# Nanobody mutations at a methionine-rich site on an SCP2 domain

The site considered here, on an SCP2 domain-containing protein, is largely helical and rich in methionine. Methionine is nonpolar and flexible, so its shape offers little guidance on what will fit beside it, and a binder must cover such a surface without stranding nearby polar groups. All structures and binding effects described here are model predictions, and experiments might show otherwise.

Target sequence: MTTVADIVSTMKSKFNASAAAGLDLVFQFNIEDGDNHYLVVKDGTCEVVQGDAENPNVTLIMDSETLKGITSGETDGMQAFMAGKLRAEGDMMLAMKLGELFPV

Starting nanobody (VHH) sequence: QVQLQESGGGLVQPGGSLRLSCAASGFTFSDYAMSWVRQAPGEGREWVSSISSDGRVAYYADSVKGRFTIARDNVKNTLYLLMDSLKSDDTAVYYCARHKPRGLLGPESWGQGTQVTVSS

Predicted structure:
Amino acid sequence: MTTVADIVSTMKSKFNASAAAGLDLVFQFNIEDGDNHYLVVKDGTCEVVQGDAENPNVTLIMDSETLKGITSGETDGMQAFMAGKLRAEGDMMLAMKLGELFPV
Amino acid sequence: QVQLQESGGGLVQPGGSLRLSCAASGFTFSDYAMSWVRQAPGEGREWVSSISSDGRVAYYADSVKGRFTIARDNVKNTLYLLMDSLKSDDTAVYYCARHKPRGLLGPESWGQGTQVTVSS
């Protein structure tokens, strides 16, 4: 069975450290049908933590199927956003860095 | 080669209107969601509006909602931004952006921008 932890681990494996130079950002992923996770992207590194960050820069809300599809490259993340399957709270321009940080 | 070319910017008084256009070529325009993003002098980029590939769904930043309308013509391969009730805060370079067709959010291609200046 593919878990949210497995999906987030796959996403982390695609991390583009070069795109993260000089960043200090926390991306909260609220998973509607699974455990929440957040990513700490700092100075070209990426750390995955299960749970909720105190002060995330942006929060992304979706179910685990949507997360799996966009992480695998099977789903168009922008199309998921337009359909309401992926929602974002906070700085939308930071949410839009995710495609560069985690290319498929 | 993907090309996005913005036009229609200019100097306008507060309360005025402008229509921006973005001519797209080098790709199948109707397959892609599109956005407008702006950048004021000395500031970071700010998302303005996005529109679905078929043009049926649109989203707007709170700062422009009710004043701006995003539209597209998939026959003419052109994206539009209709701006009404312009304010000095709307002064910026406006960019047309094409999004990635797969994966997480993010623009993949940008135009060179068109300047909008709102000044009395």

Residues are numbered sequentially along each chain, without an antibody numbering scheme. Initially, the binder's CDR3 lies against target residues including I70, M78 and L98, its CDR2 gathers around target M82, and its framework covers target M92, M93 and M96. Each mutant is made from and compared with the current lead, the best design so far.

## A58M + P101M

The mutant A58M + P101M ranks worse than the starting design. In CDR2, A58 grazes target M82, whereas methionine finds no steady partner. In CDR3, position 101 stays marginally in contact with target D76. Binder L105 gains a contact with target F81, so the contacts do not readily explain the decline.

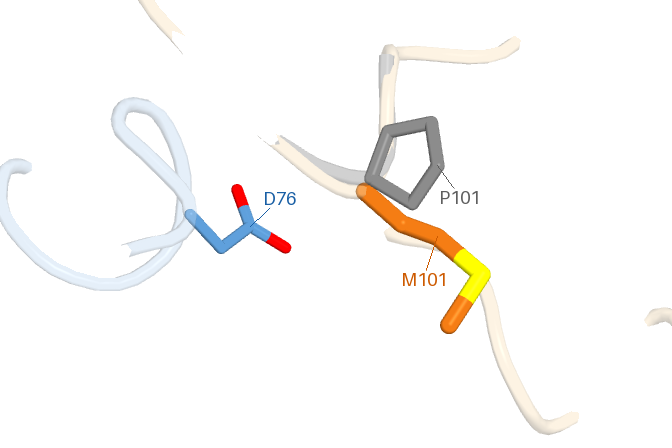
P101M beside target D76, with the old side chain in gray, the new one in orange and the target in blue. The close-ups each come from a single predicted structure, whose polar contacts are dashed; the text goes by what most predictions agree on, which may be fewer bonds.

## K100R + G103R

With K100R + G103R in CDR3, the design scores far below the current lead. Beforehand, binder K100 rests against target G99, and binder G103 forms backbone hydrogen bonds with target T75 and G77. The mutant cannot be placed reliably on the target, so its contacts are unknown and neither mutation can be singled out.

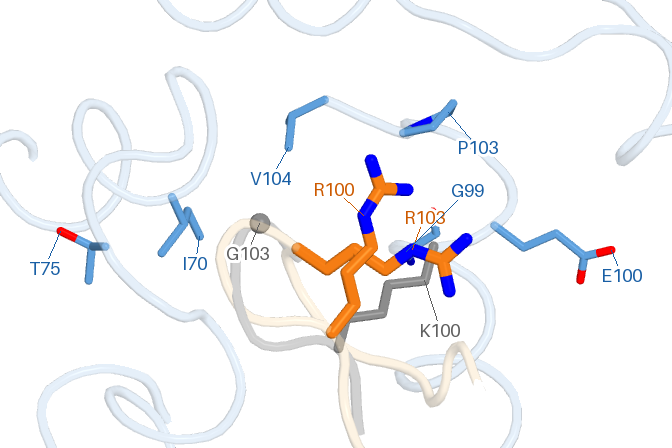
K100R + G103R with target I70, T75, G99, E100, P103 and V104.

## R102G

R102G is predicted to be harmful. This CDR3 arginine lies against target G73, while glycine instead makes a backbone hydrogen bond to target D76. The new bond may not repay the lost packing and the extra flexibility that glycine gives a loop.

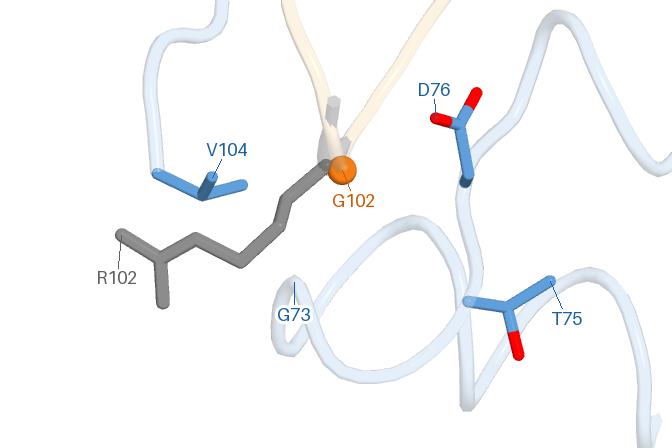
R102G among target G73, T75, D76 and V104.

## S52Y

The CDR2 mutant S52Y is expected to be a weaker binder than the current lead. Serine already meets target M82, and tyrosine keeps that contact while reaching target Q79. The added contact does not explain the result, although the ring may be awkward to accommodate here.

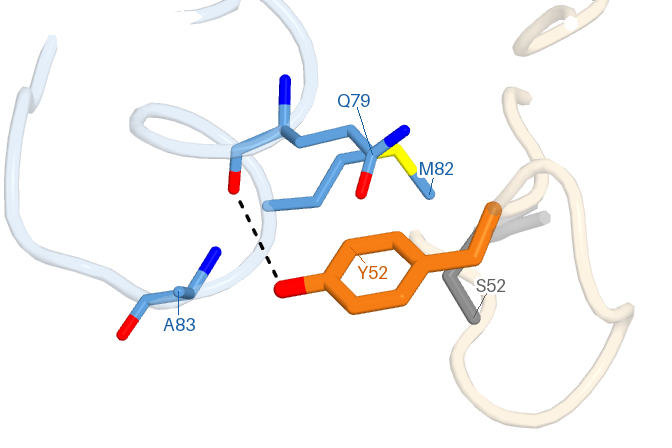
S52Y beside target Q79, M82 and A83.

## L104W

L104W ranks better and becomes the current lead. The CDR3 leucine sits in a nonpolar pocket formed by target M11, I70, L98 and F102. Tryptophan gives up target F102 but extends to F29, M62 and L67, suggesting that its broad indole ring fills the pocket more completely. Next door, binder L105 gains contacts with target F81 and L86.

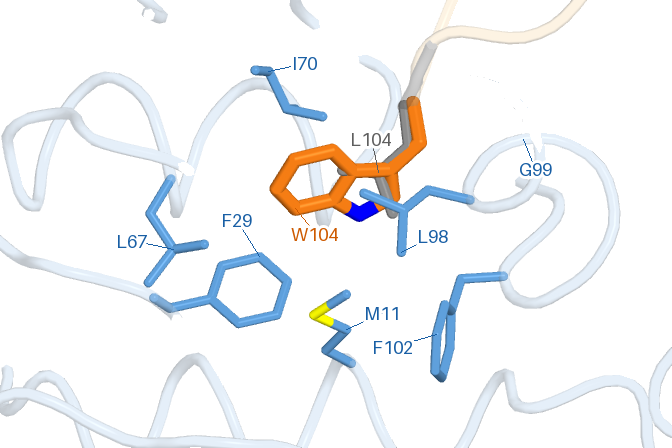
L104W among target M11, F29, L67, I70, L98, G99 and F102.

## G103L

G103L scores far below the current lead. Glycine's backbone forms hydrogen bonds with target T75 and G77, and leucine keeps only the bond to G77. Binder S53 also loses its hydrogen bond to target Q79, and binder K100 leaves target G99. These scattered losses suggest that the branched, nonpolar side chain alters how the binder sits.

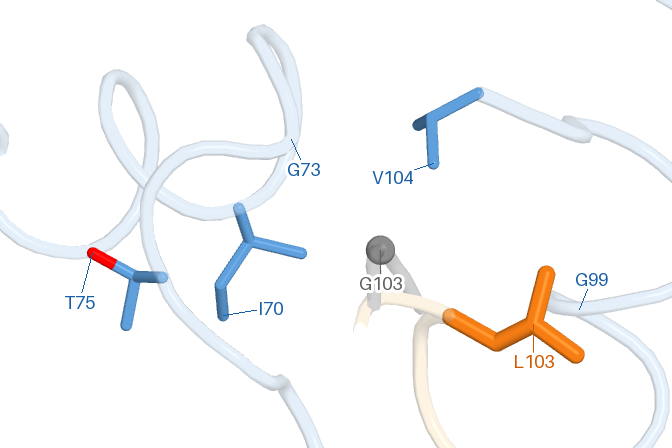
G103L with target I70, G73, T75, G99 and V104.

## D31H

D31H is predicted to be harmless but brings no gain, and it is not carried forward. Aspartate and histidine both merely brush target Q79, so this CDR1 position probably lies too far out for its charge to matter much.

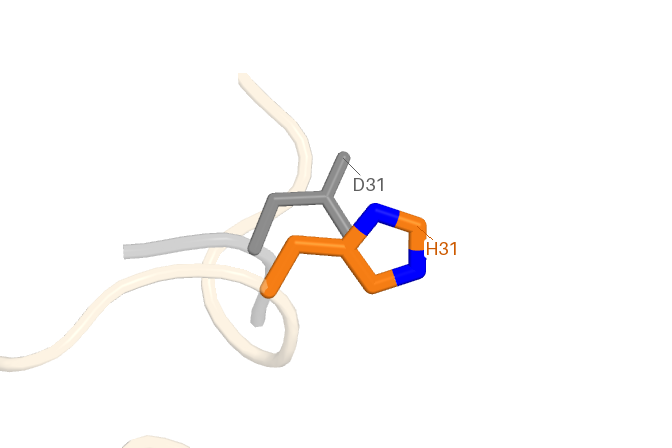
D31H, with no target residue close enough to be drawn.

## I51F + P107V

The mutant I51F + P107V scores above the current lead and replaces it. Position 51 in CDR2 only skims target M82, before and after. In CDR3, P107 sits against target M96, which valine hardly reaches. The contacts do not explain the gain. Replacing proline may relax the loop backbone, but neither mutation is tested alone.

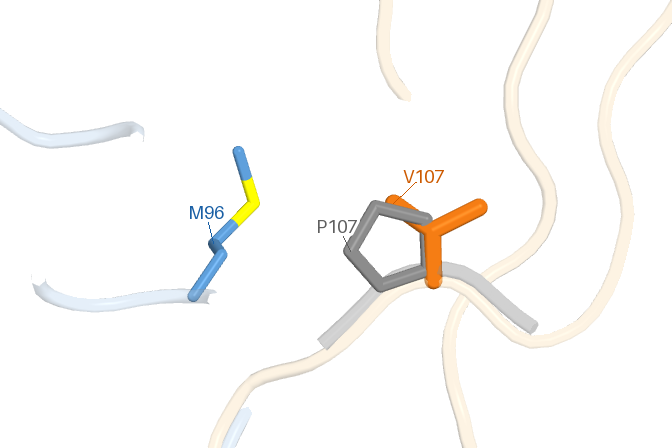
P107V beside target M96.

## S53R + R102Y

S53R + R102Y ranks about level with the current lead, which stays in place. In CDR2, serine's hydrogen bond to target Q79 gives way to a glancing contact. In CDR3, arginine meets target G73 and V104, whereas tyrosine keeps only V104. The lost interactions seem dispensable, unless the two mutations offset each other.

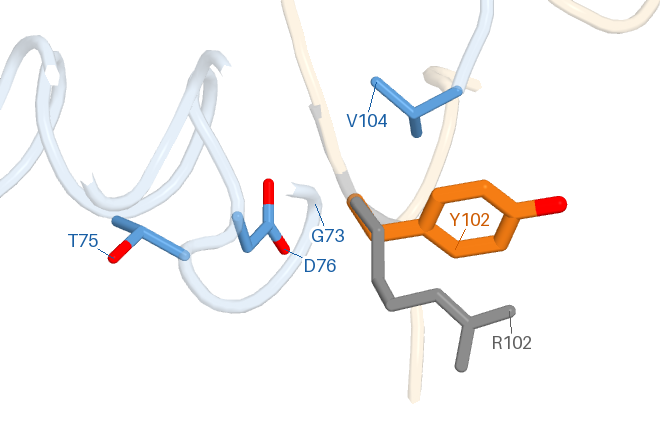
R102Y among target G73, T75, D76 and V104.

## F51Q + G106E

Together, F51Q + G106E are predicted to be helpful, and both pass into the current lead. Position 51 remains at the fringe of target M82. In CDR3, G106 scarcely meets target M96, while glutamate settles against target G99.

Elsewhere, binder W104 gains a contact with target T71 and a backbone hydrogen bond with target M78, and binder R102 trades its contact with target G73 for a backbone hydrogen bond to D76. The loop may be better seated, though the credit cannot be divided between the mutations. Binder S53 and K100 lose the same interactions as in G103L, so those losses alone are unlikely to explain that earlier drop.

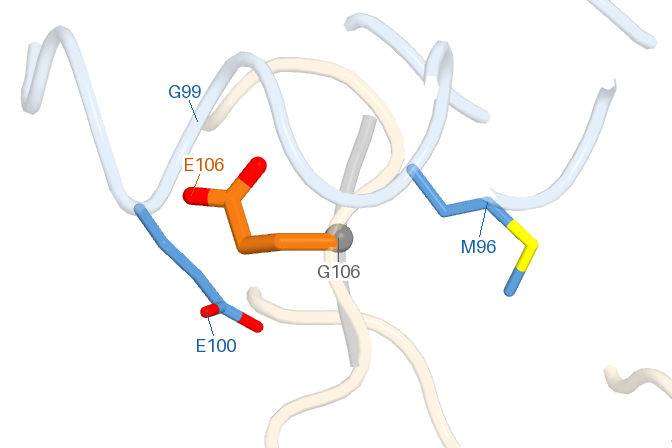
G106E with target M96, G99 and E100.

## W104F

W104F is expected to give a weaker binder. Phenylalanine retains much of the pocket and the backbone bond with target M78, but no longer reaches target M62, L86 or G99. Binder R102 also loses its bond to target D76. As with leucine, the smaller side chain appears to fill less of the pocket, and being aromatic does not seem to compensate.

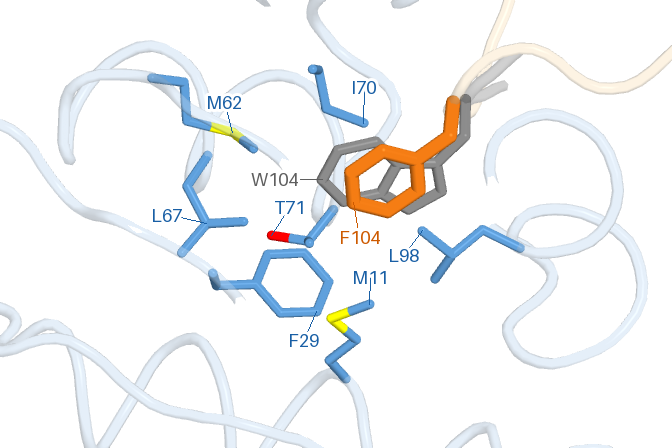
W104F among target M11, F29, M62, L67, I70, T71 and L98.

## H99F + G103K

The CDR3 mutant H99F + G103K ranks far worse than the current lead. Phenylalanine keeps histidine's contact with target M78 and adds M96. Lysine preserves glycine's backbone bond with target G77 and adds a hydrogen bond to the backbone of target V104, while binder W47 gains target F81.

However, binder W104 loses its backbone bond with target M78, and binder L105 loses target A95. The new contacts may come at the cost of displacing the center of the loop, and either mutation could be responsible.

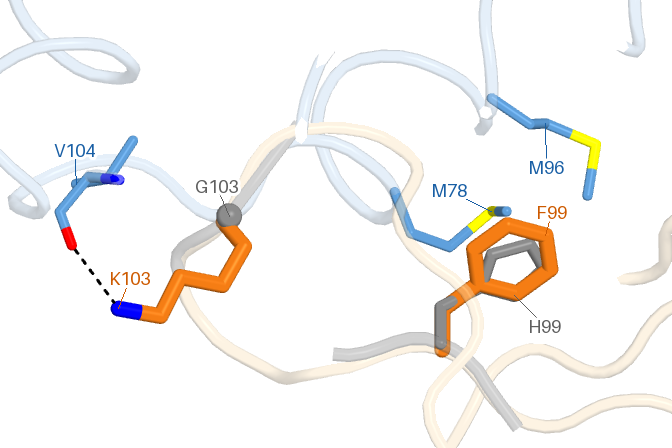
H99F + G103K with target M78, M96 and V104.

## W104F + L105F

W104F + L105F scores far below the current lead. Binder position 104 loses target M62, L67, L86 and G99, along with its backbone bond to M78. F105 keeps the leucine's partners and adds target L60, while binder R102 gains target V104 but loses its bond to D76. Because the drop exceeds that of W104F alone, L105F probably adds harm in this setting, perhaps by crowding its neighbor.

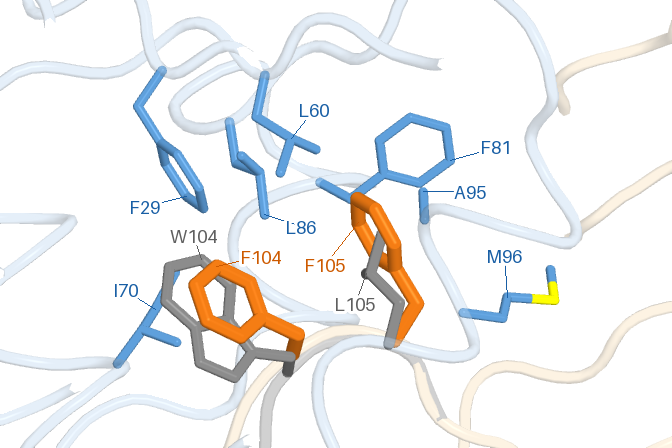
W104F + L105F among target F29, L60, I70, F81, L86, A95 and M96.

## G103Q

G103Q leaves the ranking about unchanged and is not adopted. Glutamine keeps glycine's backbone bond with target G77, lies against target V104 and forms a hydrogen bond to that residue's backbone. Glycine thus appears not to be essential here. A neutral, polar side chain may fit where leucine does not, although the two are tested on different leads.

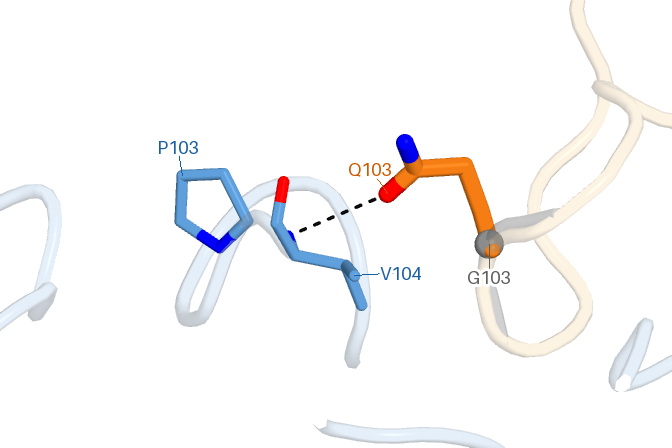
Binder G103Q beside target P103 and V104.

## H99A

The mutant H99A scores about the same as the current lead, which keeps its histidine. Alanine still contacts target M78, suggesting that a small side chain suffices and the imidazole ring contributes little.

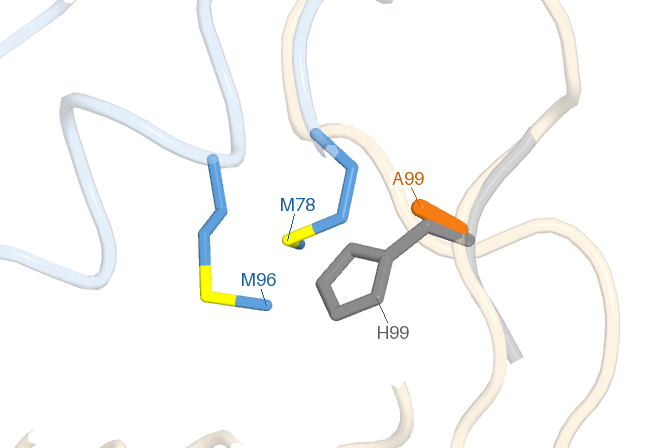
H99A beside target M78 and M96.

## D31L + G103Q

D31L + G103Q is predicted to be harmless, with no advantage over the current lead. Leucine loses aspartate's faint contact with target Q79. Glutamine again keeps the bond with target G77 and adds packing and a hydrogen bond at target V104. The result agrees with the neutral single mutations at both positions.

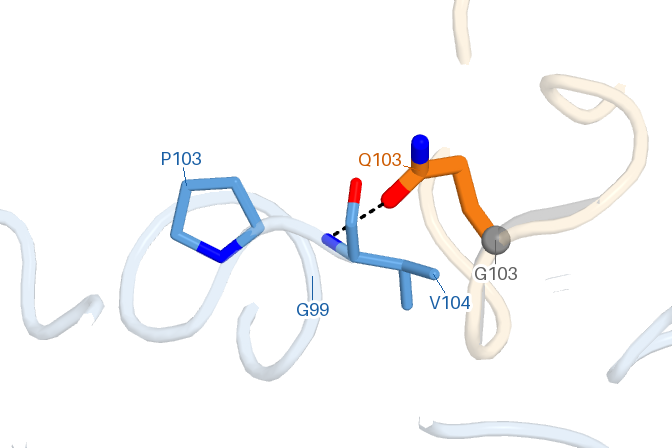
Binder G103Q with target G99, P103 and V104.

## The resulting design and the demands of the site

The best design carries I51Q + L104W + G106E + P107V relative to the start. It ranks far better than the starting design, and its interface is predicted with confidence.

Final sequence: QVQLQESGGGLVQPGGSLRLSCAASGFTFSDYAMSWVRQAPGEGREWVSSQSSDGRVAYYADSVKGRFTIARDNVKNTLYLLMDSLKSDDTAVYYCARHKPRGWLEVESWGQGTQVTVSS

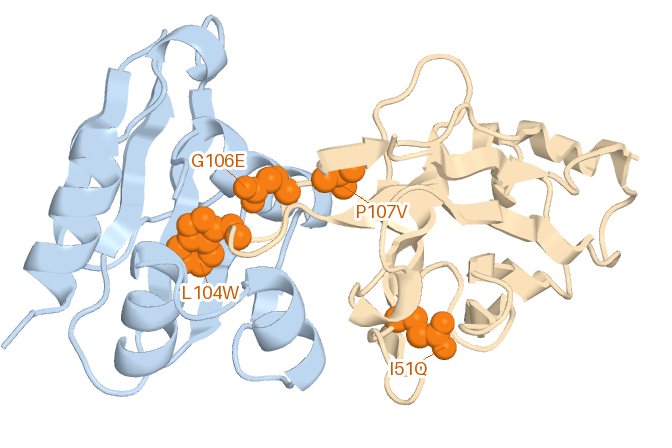
The final complex, with the target in pale blue, the binder in pale orange and the side chains that differ from the start as orange spheres.

The predictions favor a CDR3 that fills the nonpolar pocket while its backbone, at positions 102 to 104, forms hydrogen bonds with target D76, G77 and M78. Binder position 104 does best with tryptophan, ahead of leucine and phenylalanine. Beside it, binder L105 covers target M78, F81, L86, A95 and M96. Binder Q51, E106 and V107 belong to favored combinations, although their separate contributions are unresolved.

Around this center, binder A33 meets target M78, binder S52, V57 and Y59 surround target M82, and framework V37, R45 and W47 cover target M92, M93 and M96. Of these, only position 52 is varied, and it favors small serine over tyrosine. Binder position 31 tolerates histidine or leucine, and position 99 accepts alanine.

At binder position 103, the predictions favor glycine or glutamine and argue against leucine, while arginine and lysine remain suspect from paired mutations only. They also argue against glycine at 102 and adjacent phenylalanines at 104 and 105. Added contacts alone are a poor guide at this site, where the favored design combines a well-filled pocket with a loop held against the target by backbone hydrogen bonds.